The binder covers a patch of the thiosulfate sulfurtransferase PspE, from Eubacteriales, where loops run between short helical stretches. The surface mixes nonpolar side chains with charged and polar ones. The binder is a nanobody of 114 residues, and both chains are numbered sequentially as shown, with no antibody numbering scheme. All structures and binding effects here are computed, and only experiments could confirm them.

Target sequence: MEFETISPREIDAYLFREGYVVIDLREPREFRKLHLKGAVCIPYEQLEEGVRFLRNQILILYCERGGTSLMAARELSEKGYRVKTMIGGIQAYQGRNSESYIGGGT

Starting binder: QVQLVETGGGLVQPGGSLRLSCTASGFTLSGFIITWYRQAPGKQRELVAVIITSNGRTNYTDSVRGRFTISRDNTKNMVYLQMNSLKPEDTAVYYCNVLYGESWGQGTQVTVSS

The predicted pose of the binder on its target:
């Protein structure tokens, strides 16, 4: 089964692109601290269930450092999903499209 | 743990409509997949509808497709389930949750009866 790796510089092209869904595989707590704008939080343990609703989408996976998302990309690709994974995870991201939900209004 | 609050249930006649609401205090729903489940007496909890709040994409179980509509309003931190053409078999407690959530609220009762 084939899937692509992408660099952190490339992920901005997918964040708001029709037909693509960027998925953050980390836990909700980490997602709320910092995540890529437009990403959907689906923790790895729930990934199989969550992506059933996304079969017509190209999935772009990331995690903290890239290891889990690489493993997940292989697994989903074997199940027939169209998948890419970001090397280095969110820690390697240096662009302008991250955000945080921590510290919402008091 | 994330806990969501369900409201809007009630008693309605067959063919009627109800609108359920789902929200949370102190937790932003945008960026999560929000799911409505239902559980009828003596049955397992079943998935009804799902929405990806960041882009608005939805999906439904077959028994409600065309009758139920899930939607969101990120500015109000709300997810809704509009239920039309209600049938007695839709009678259940309805729950909303994040897709991966293990904590459940009390739900909201929907009863469809003559």

Each candidate makes one substitution in the working design, the best binder so far, which at first is the starting sequence.

Would the Y100F candidate bind the target less well than the working design?

Prediction: Yes, far less well. Y100, in the binder's CDR3, rests against target P28, P43 and Q46. Phenylalanine keeps Q46 but trades the prolines for E49, and the backbone hydrogen bond between binder S30 and target Y101 disappears. Only a hydroxyl has been removed, so that group may help position the ring.

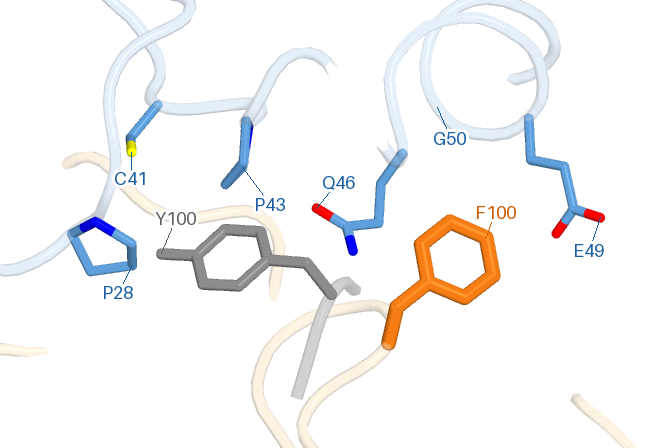
Y100F near target P28, P43, Q46 and E49, with the old side chain gray, the new one orange and target residues blue. Here and below, any dashes link polar atoms that lie close in one sampled model; the text counts only contacts that most of the models share.

How would binding shift if the binder took on F32I?

Prediction: It would likely weaken sharply. F32, in CDR1, lies against target P28, F31 and C41, a nonpolar cluster well suited to a flat ring. With isoleucine, no reliable binding arrangement emerges, which suggests that hydrophobicity alone is not enough here.

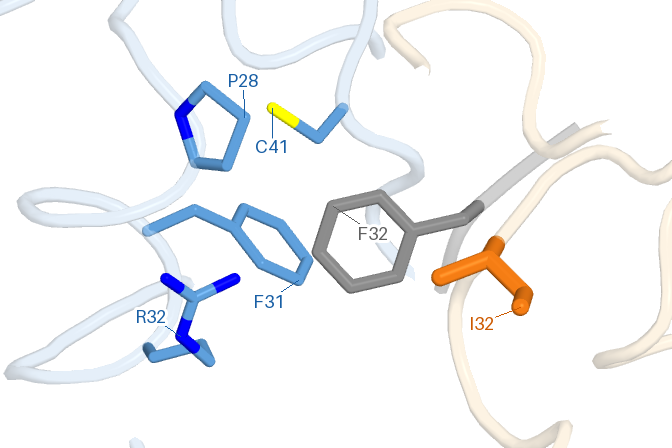
F32I with target P28, F31, R32 and C41.

I need a binder at least as good as the working design. Does F32T clear that bar?

Prediction: No, it falls far short. The contacts of binder F32 with target P28, F31 and C41 give way to an uncertain complex. Threonine is small and partly polar, and probably leaves much of this cluster uncovered.

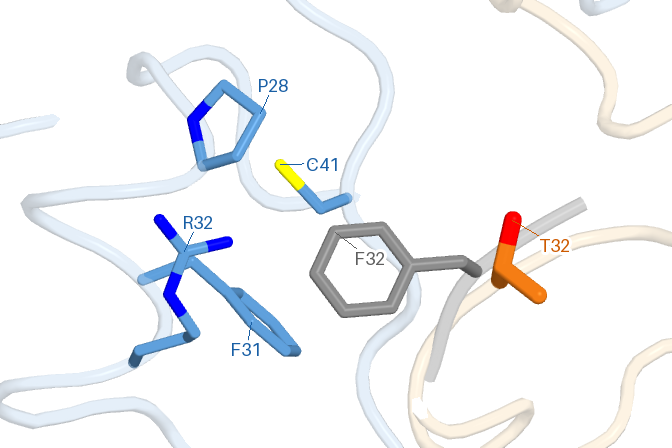
F32T beside target P28, F31, R32 and C41.

Would V50F leave the binder holding the target less tightly than the working design does?

Prediction: Yes, much less tightly. V50, in CDR2, touches target F53, as do the binder's framework residues L47 and N59's neighbouring CDR2 side chain. The candidate cannot be placed with confidence, perhaps because another ring crowds an already occupied space.

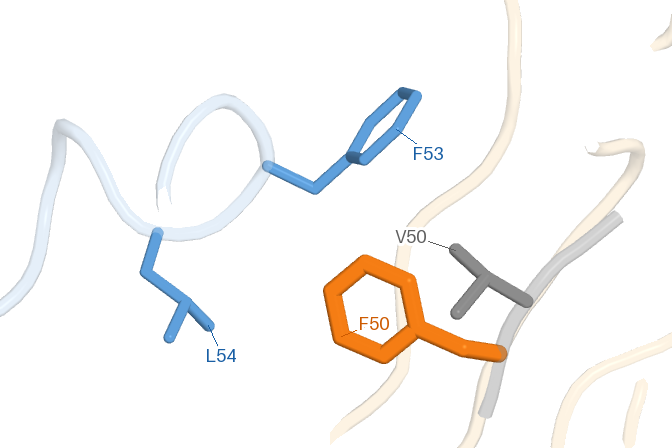
V50F with target F53 and L54.

What would Y100L do to binding?

Prediction: It would likely weaken it. Like phenylalanine, leucine meets target Q46 and E49 and gives up the tyrosine's contacts with P28 and P43. Binder F27 also loses touch with target R32. The contacts do not explain why this setback is milder than that of Y100F.

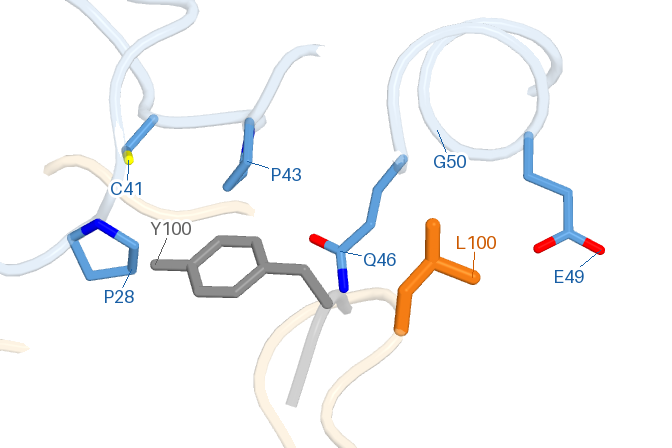
Y100L among target P28, P43, Q46 and E49.

Does S54E at least match the working design?

Prediction: No, it falls well below it. S54, in CDR2, only grazes target G38, A39 and V40, yet glutamate leaves the binder without a dependable placement. A longer, charged side chain may be hard to accommodate so near the target's backbone.

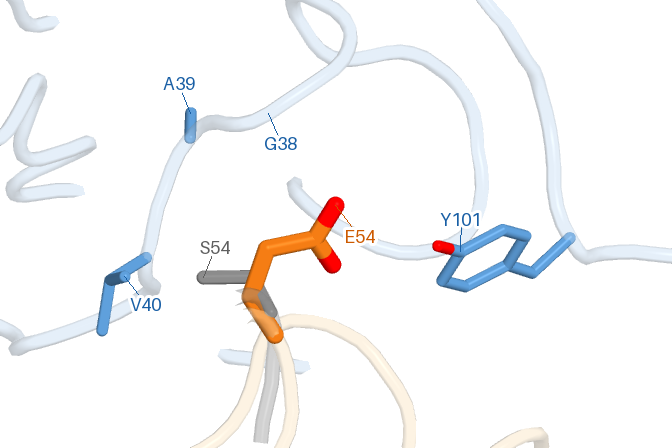
S54E next to target G38, A39 and V40.

Would the F32R candidate bind less well than the working design?

Prediction: Yes, by a wide margin. Arginine replaces the ring that covers target P28, F31 and C41, and the complex becomes uncertain. A positive charge is plausibly a poor fit for this nonpolar spot, especially with the target's own R32 nearby.

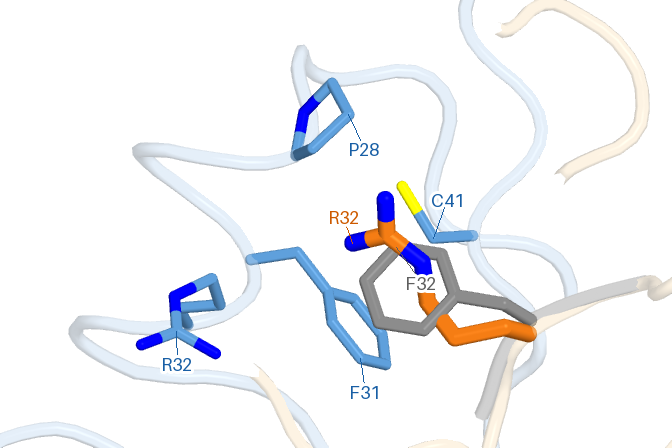
F32R, laid onto the earlier design's pose, with target P28, F31, R32 and C41.

How would binding respond to I33V?

Prediction: It would probably weaken greatly. I33, in CDR1, nestles against target V40 and I42. Valine is just one carbon smaller, but no trustworthy pose is found for the candidate. The extra reach of isoleucine may be needed to meet this hydrophobic surface.

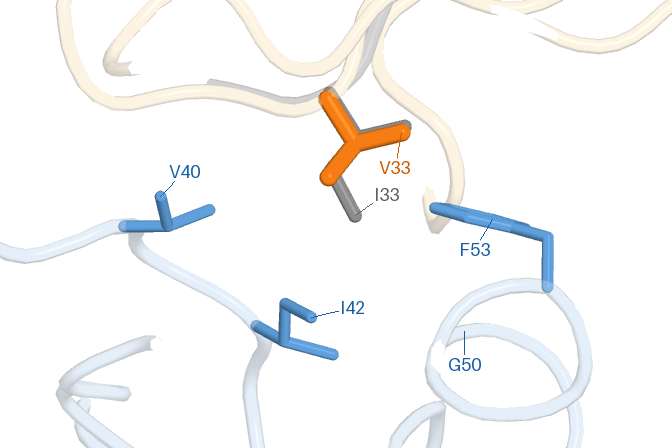
I33V with target V40, I42, G50 and F53.

If I can accept nothing weaker than the working design, does L99D qualify?

Prediction: No, it misses by a long way. L99, in CDR3, leans on target E49, and with aspartate the binder's position is unresolved. Exchanging a nonpolar side chain for a negative charge beside a glutamate could well cause repulsion.

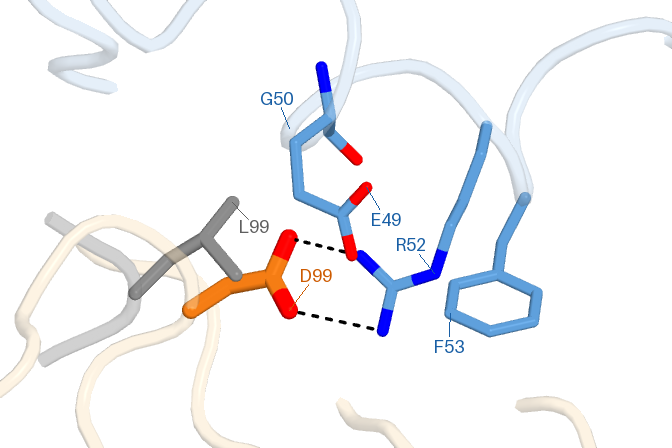
L99D near target E49, G50, R52 and F53.

Would F32M make a weaker binder than the working design?

Prediction: Yes, a much weaker one. Methionine is nonpolar and flexible, but it yields no convincing complex to replace the one in which binder F32 meets target P28, F31 and C41. The ring's breadth and rigidity seem to matter.

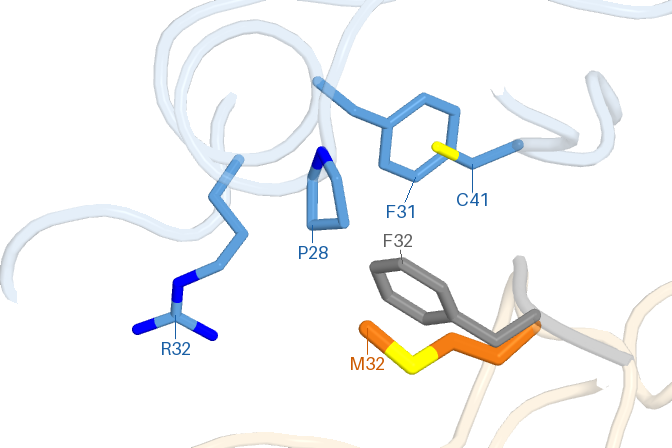
F32M, laid onto the earlier design's pose, beside target P28, F31, R32 and C41.

Which way would binding move with S54W?

Prediction: It would likely drop steeply. The serine's light contact with target G38, A39 and V40 might suggest room to fill, but tryptophan leaves the pose in doubt. Taken with S54E, this hints that space is limited here.

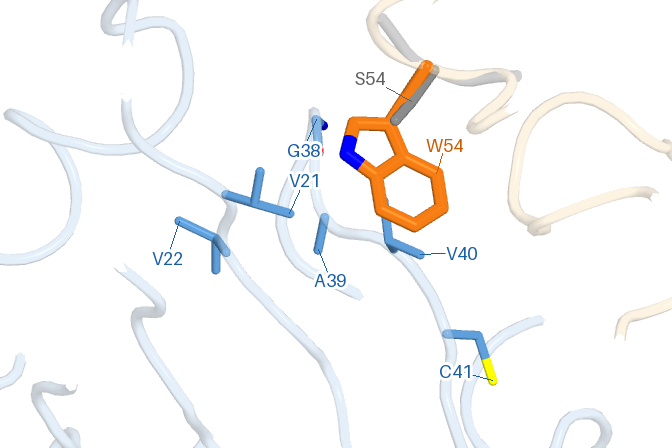
S54W, laid onto the earlier design's pose, with target V21, V22, G38, A39, V40 and C41.

I want to equal or beat the working design. Does F32Y do that?

Prediction: No, it falls far behind. Tyrosine keeps the aromatic ring that faces target P28, F31 and C41, yet the binder finds no clear seat. The added hydroxyl may lack either room or a hydrogen-bonding partner.

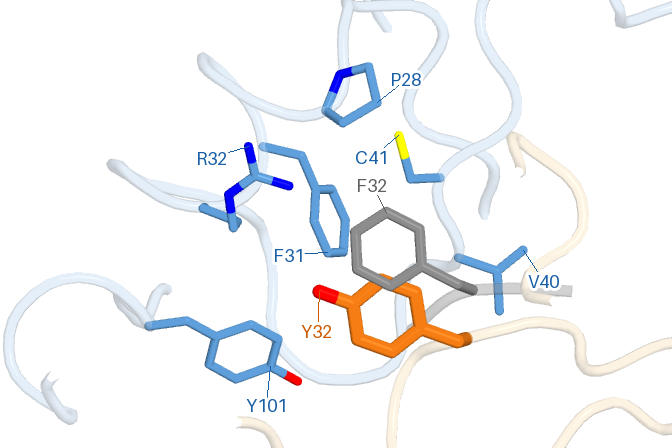
F32Y among target P28, F31, R32, C41 and Y101.

Would the Y100M candidate bind less well than the working design?

Prediction: Yes, far less well. The tyrosine's contacts with target P28, P43 and Q46 give way to a complex that cannot be modelled reliably. With phenylalanine and leucine also losing ground, the site appears to favor ring and hydroxyl together. None of the substitutions so far is kept.

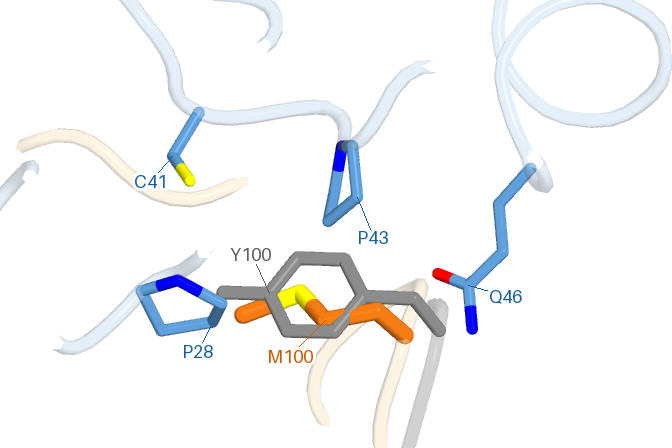
Y100M with target P28, C41, P43 and Q46.

How would binding shift if the binder took on S30E?

Prediction: It would probably strengthen. S30, in CDR1, is linked to target Y101 by a backbone hydrogen bond, and E30 keeps that link. Since the contact is unchanged, it does not explain the gain. S30E is carried forward into the working design.

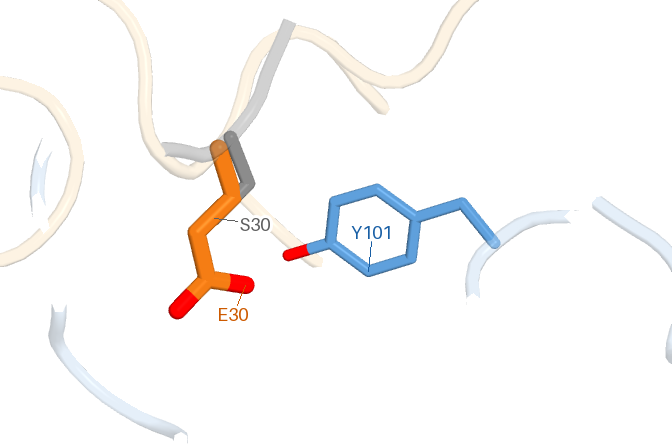
S30E beside target Y101.

Does S54N clear the bar set by the working design, which now carries S30E?

Prediction: Yes, it roughly matches it. In this working design, binder S54 touches target G38 and hydrogen-bonds to its backbone. Asparagine bonds to the backbone of both G38 and A39 and rests against V40, with no clear net benefit. A compact, neutral, polar residue seems acceptable here, although glutamate and tryptophan were tried before S30E was present. The working design keeps its serine.

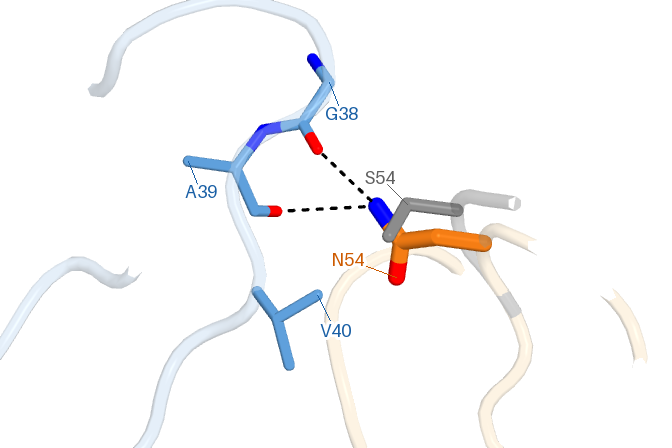
S54N with target G38, A39 and V40.

Would the L99V candidate bind less well than the working design?

Prediction: No, it would bind far better. Binder L99 now lies against target E49 and F53, whereas valine keeps F53 and meets G50 in place of E49. The change spreads: binder Y37, in the framework, gains a hydrogen bond to target R52, binder I33 moves from target I42 to L54, and binder Y100 picks up I42. Binder F27 and I52 lose their contacts with target R32 and V40, respectively. A shorter side chain that stays nonpolar, as aspartate does not, may let the surfaces settle together more snugly. L99V joins S30E in the working design.

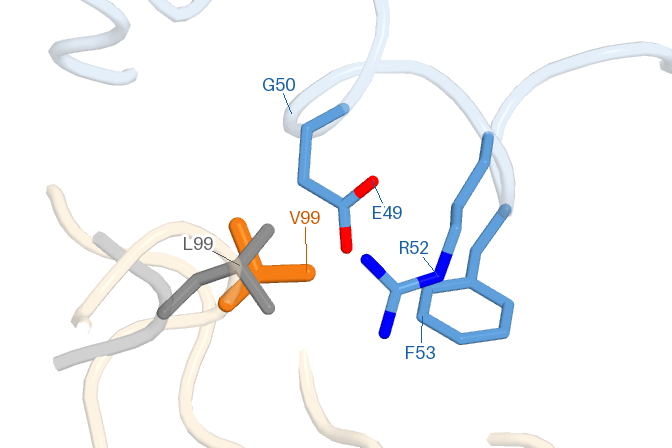
L99V near target E49, G50, R52 and F53.

What would F32L do to binding?

Prediction: It would likely weaken it severely. Where binder F32 covers target P28, F31 and C41, leucine only brushes C41. As with the other replacements here, the likely problem is a poorer match to a site that suits phenylalanine's shape. F32 stays.

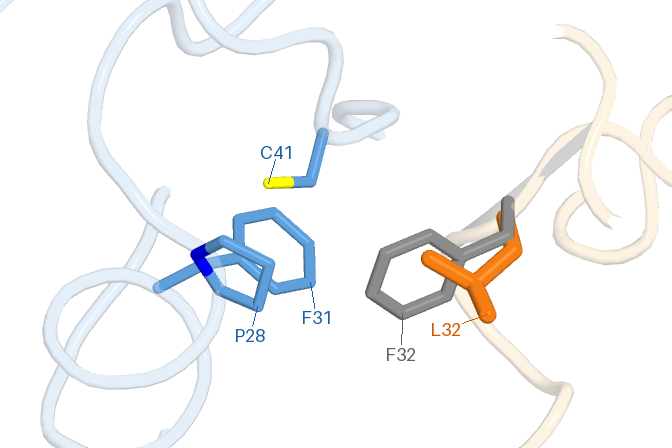
F32L with target P28, F31 and C41.

The best design overall is S30E/L99V. It is predicted to bind far better than the starting nanobody, and its interface is modelled with confidence.

Final binder: QVQLVETGGGLVQPGGSLRLSCTASGFTLEGFIITWYRQAPGKQRELVAVIITSNGRTNYTDSVRGRFTISRDNTKNMVYLQMNSLKPEDTAVYYCNVVYGESWGQGTQVTVSS

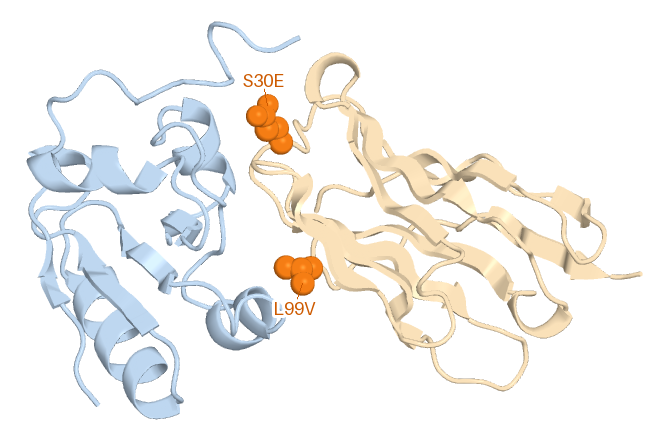
The whole final complex, with the target pale blue, the binder pale orange and the side chains changed by S30E/L99V as orange spheres.

What does this target want from a binder?

The predictions favor closely fitted, mostly nonpolar side chains at the center of the interface. Binder position 32 needs phenylalanine against target P28, F31 and C41, beside a backbone-to-backbone hydrogen bond between binder G31 and target C41. Position 33 prefers isoleucine to valine and finally rests on target V40 and L54. Position 100 prefers tyrosine, which ends up against target I42, P43 and Q46. Around target F53, compact side chains fare best: valine at binder position 50, and valine at 99, where it also meets target G50. Binder L47 on target F53, binder I52 on target L54 and the hydrogen bond from binder Y37 to target R52 support this core, though no candidate tests them directly.

Elsewhere, the predictions favor glutamate over serine at binder position 30, which lies with binder T28 against target Y101 in the final model, and a small polar residue, serine or asparagine, at 54 to bond with the target backbone at G38. They argue against added bulk at binder position 50, large or charged residues at 54, and a negative charge at 99 near target E49. They also warn against assuming that a conservative substitution is safe: F32Y, I33V and Y100F each look modest, and each is predicted to cost a great deal of binding.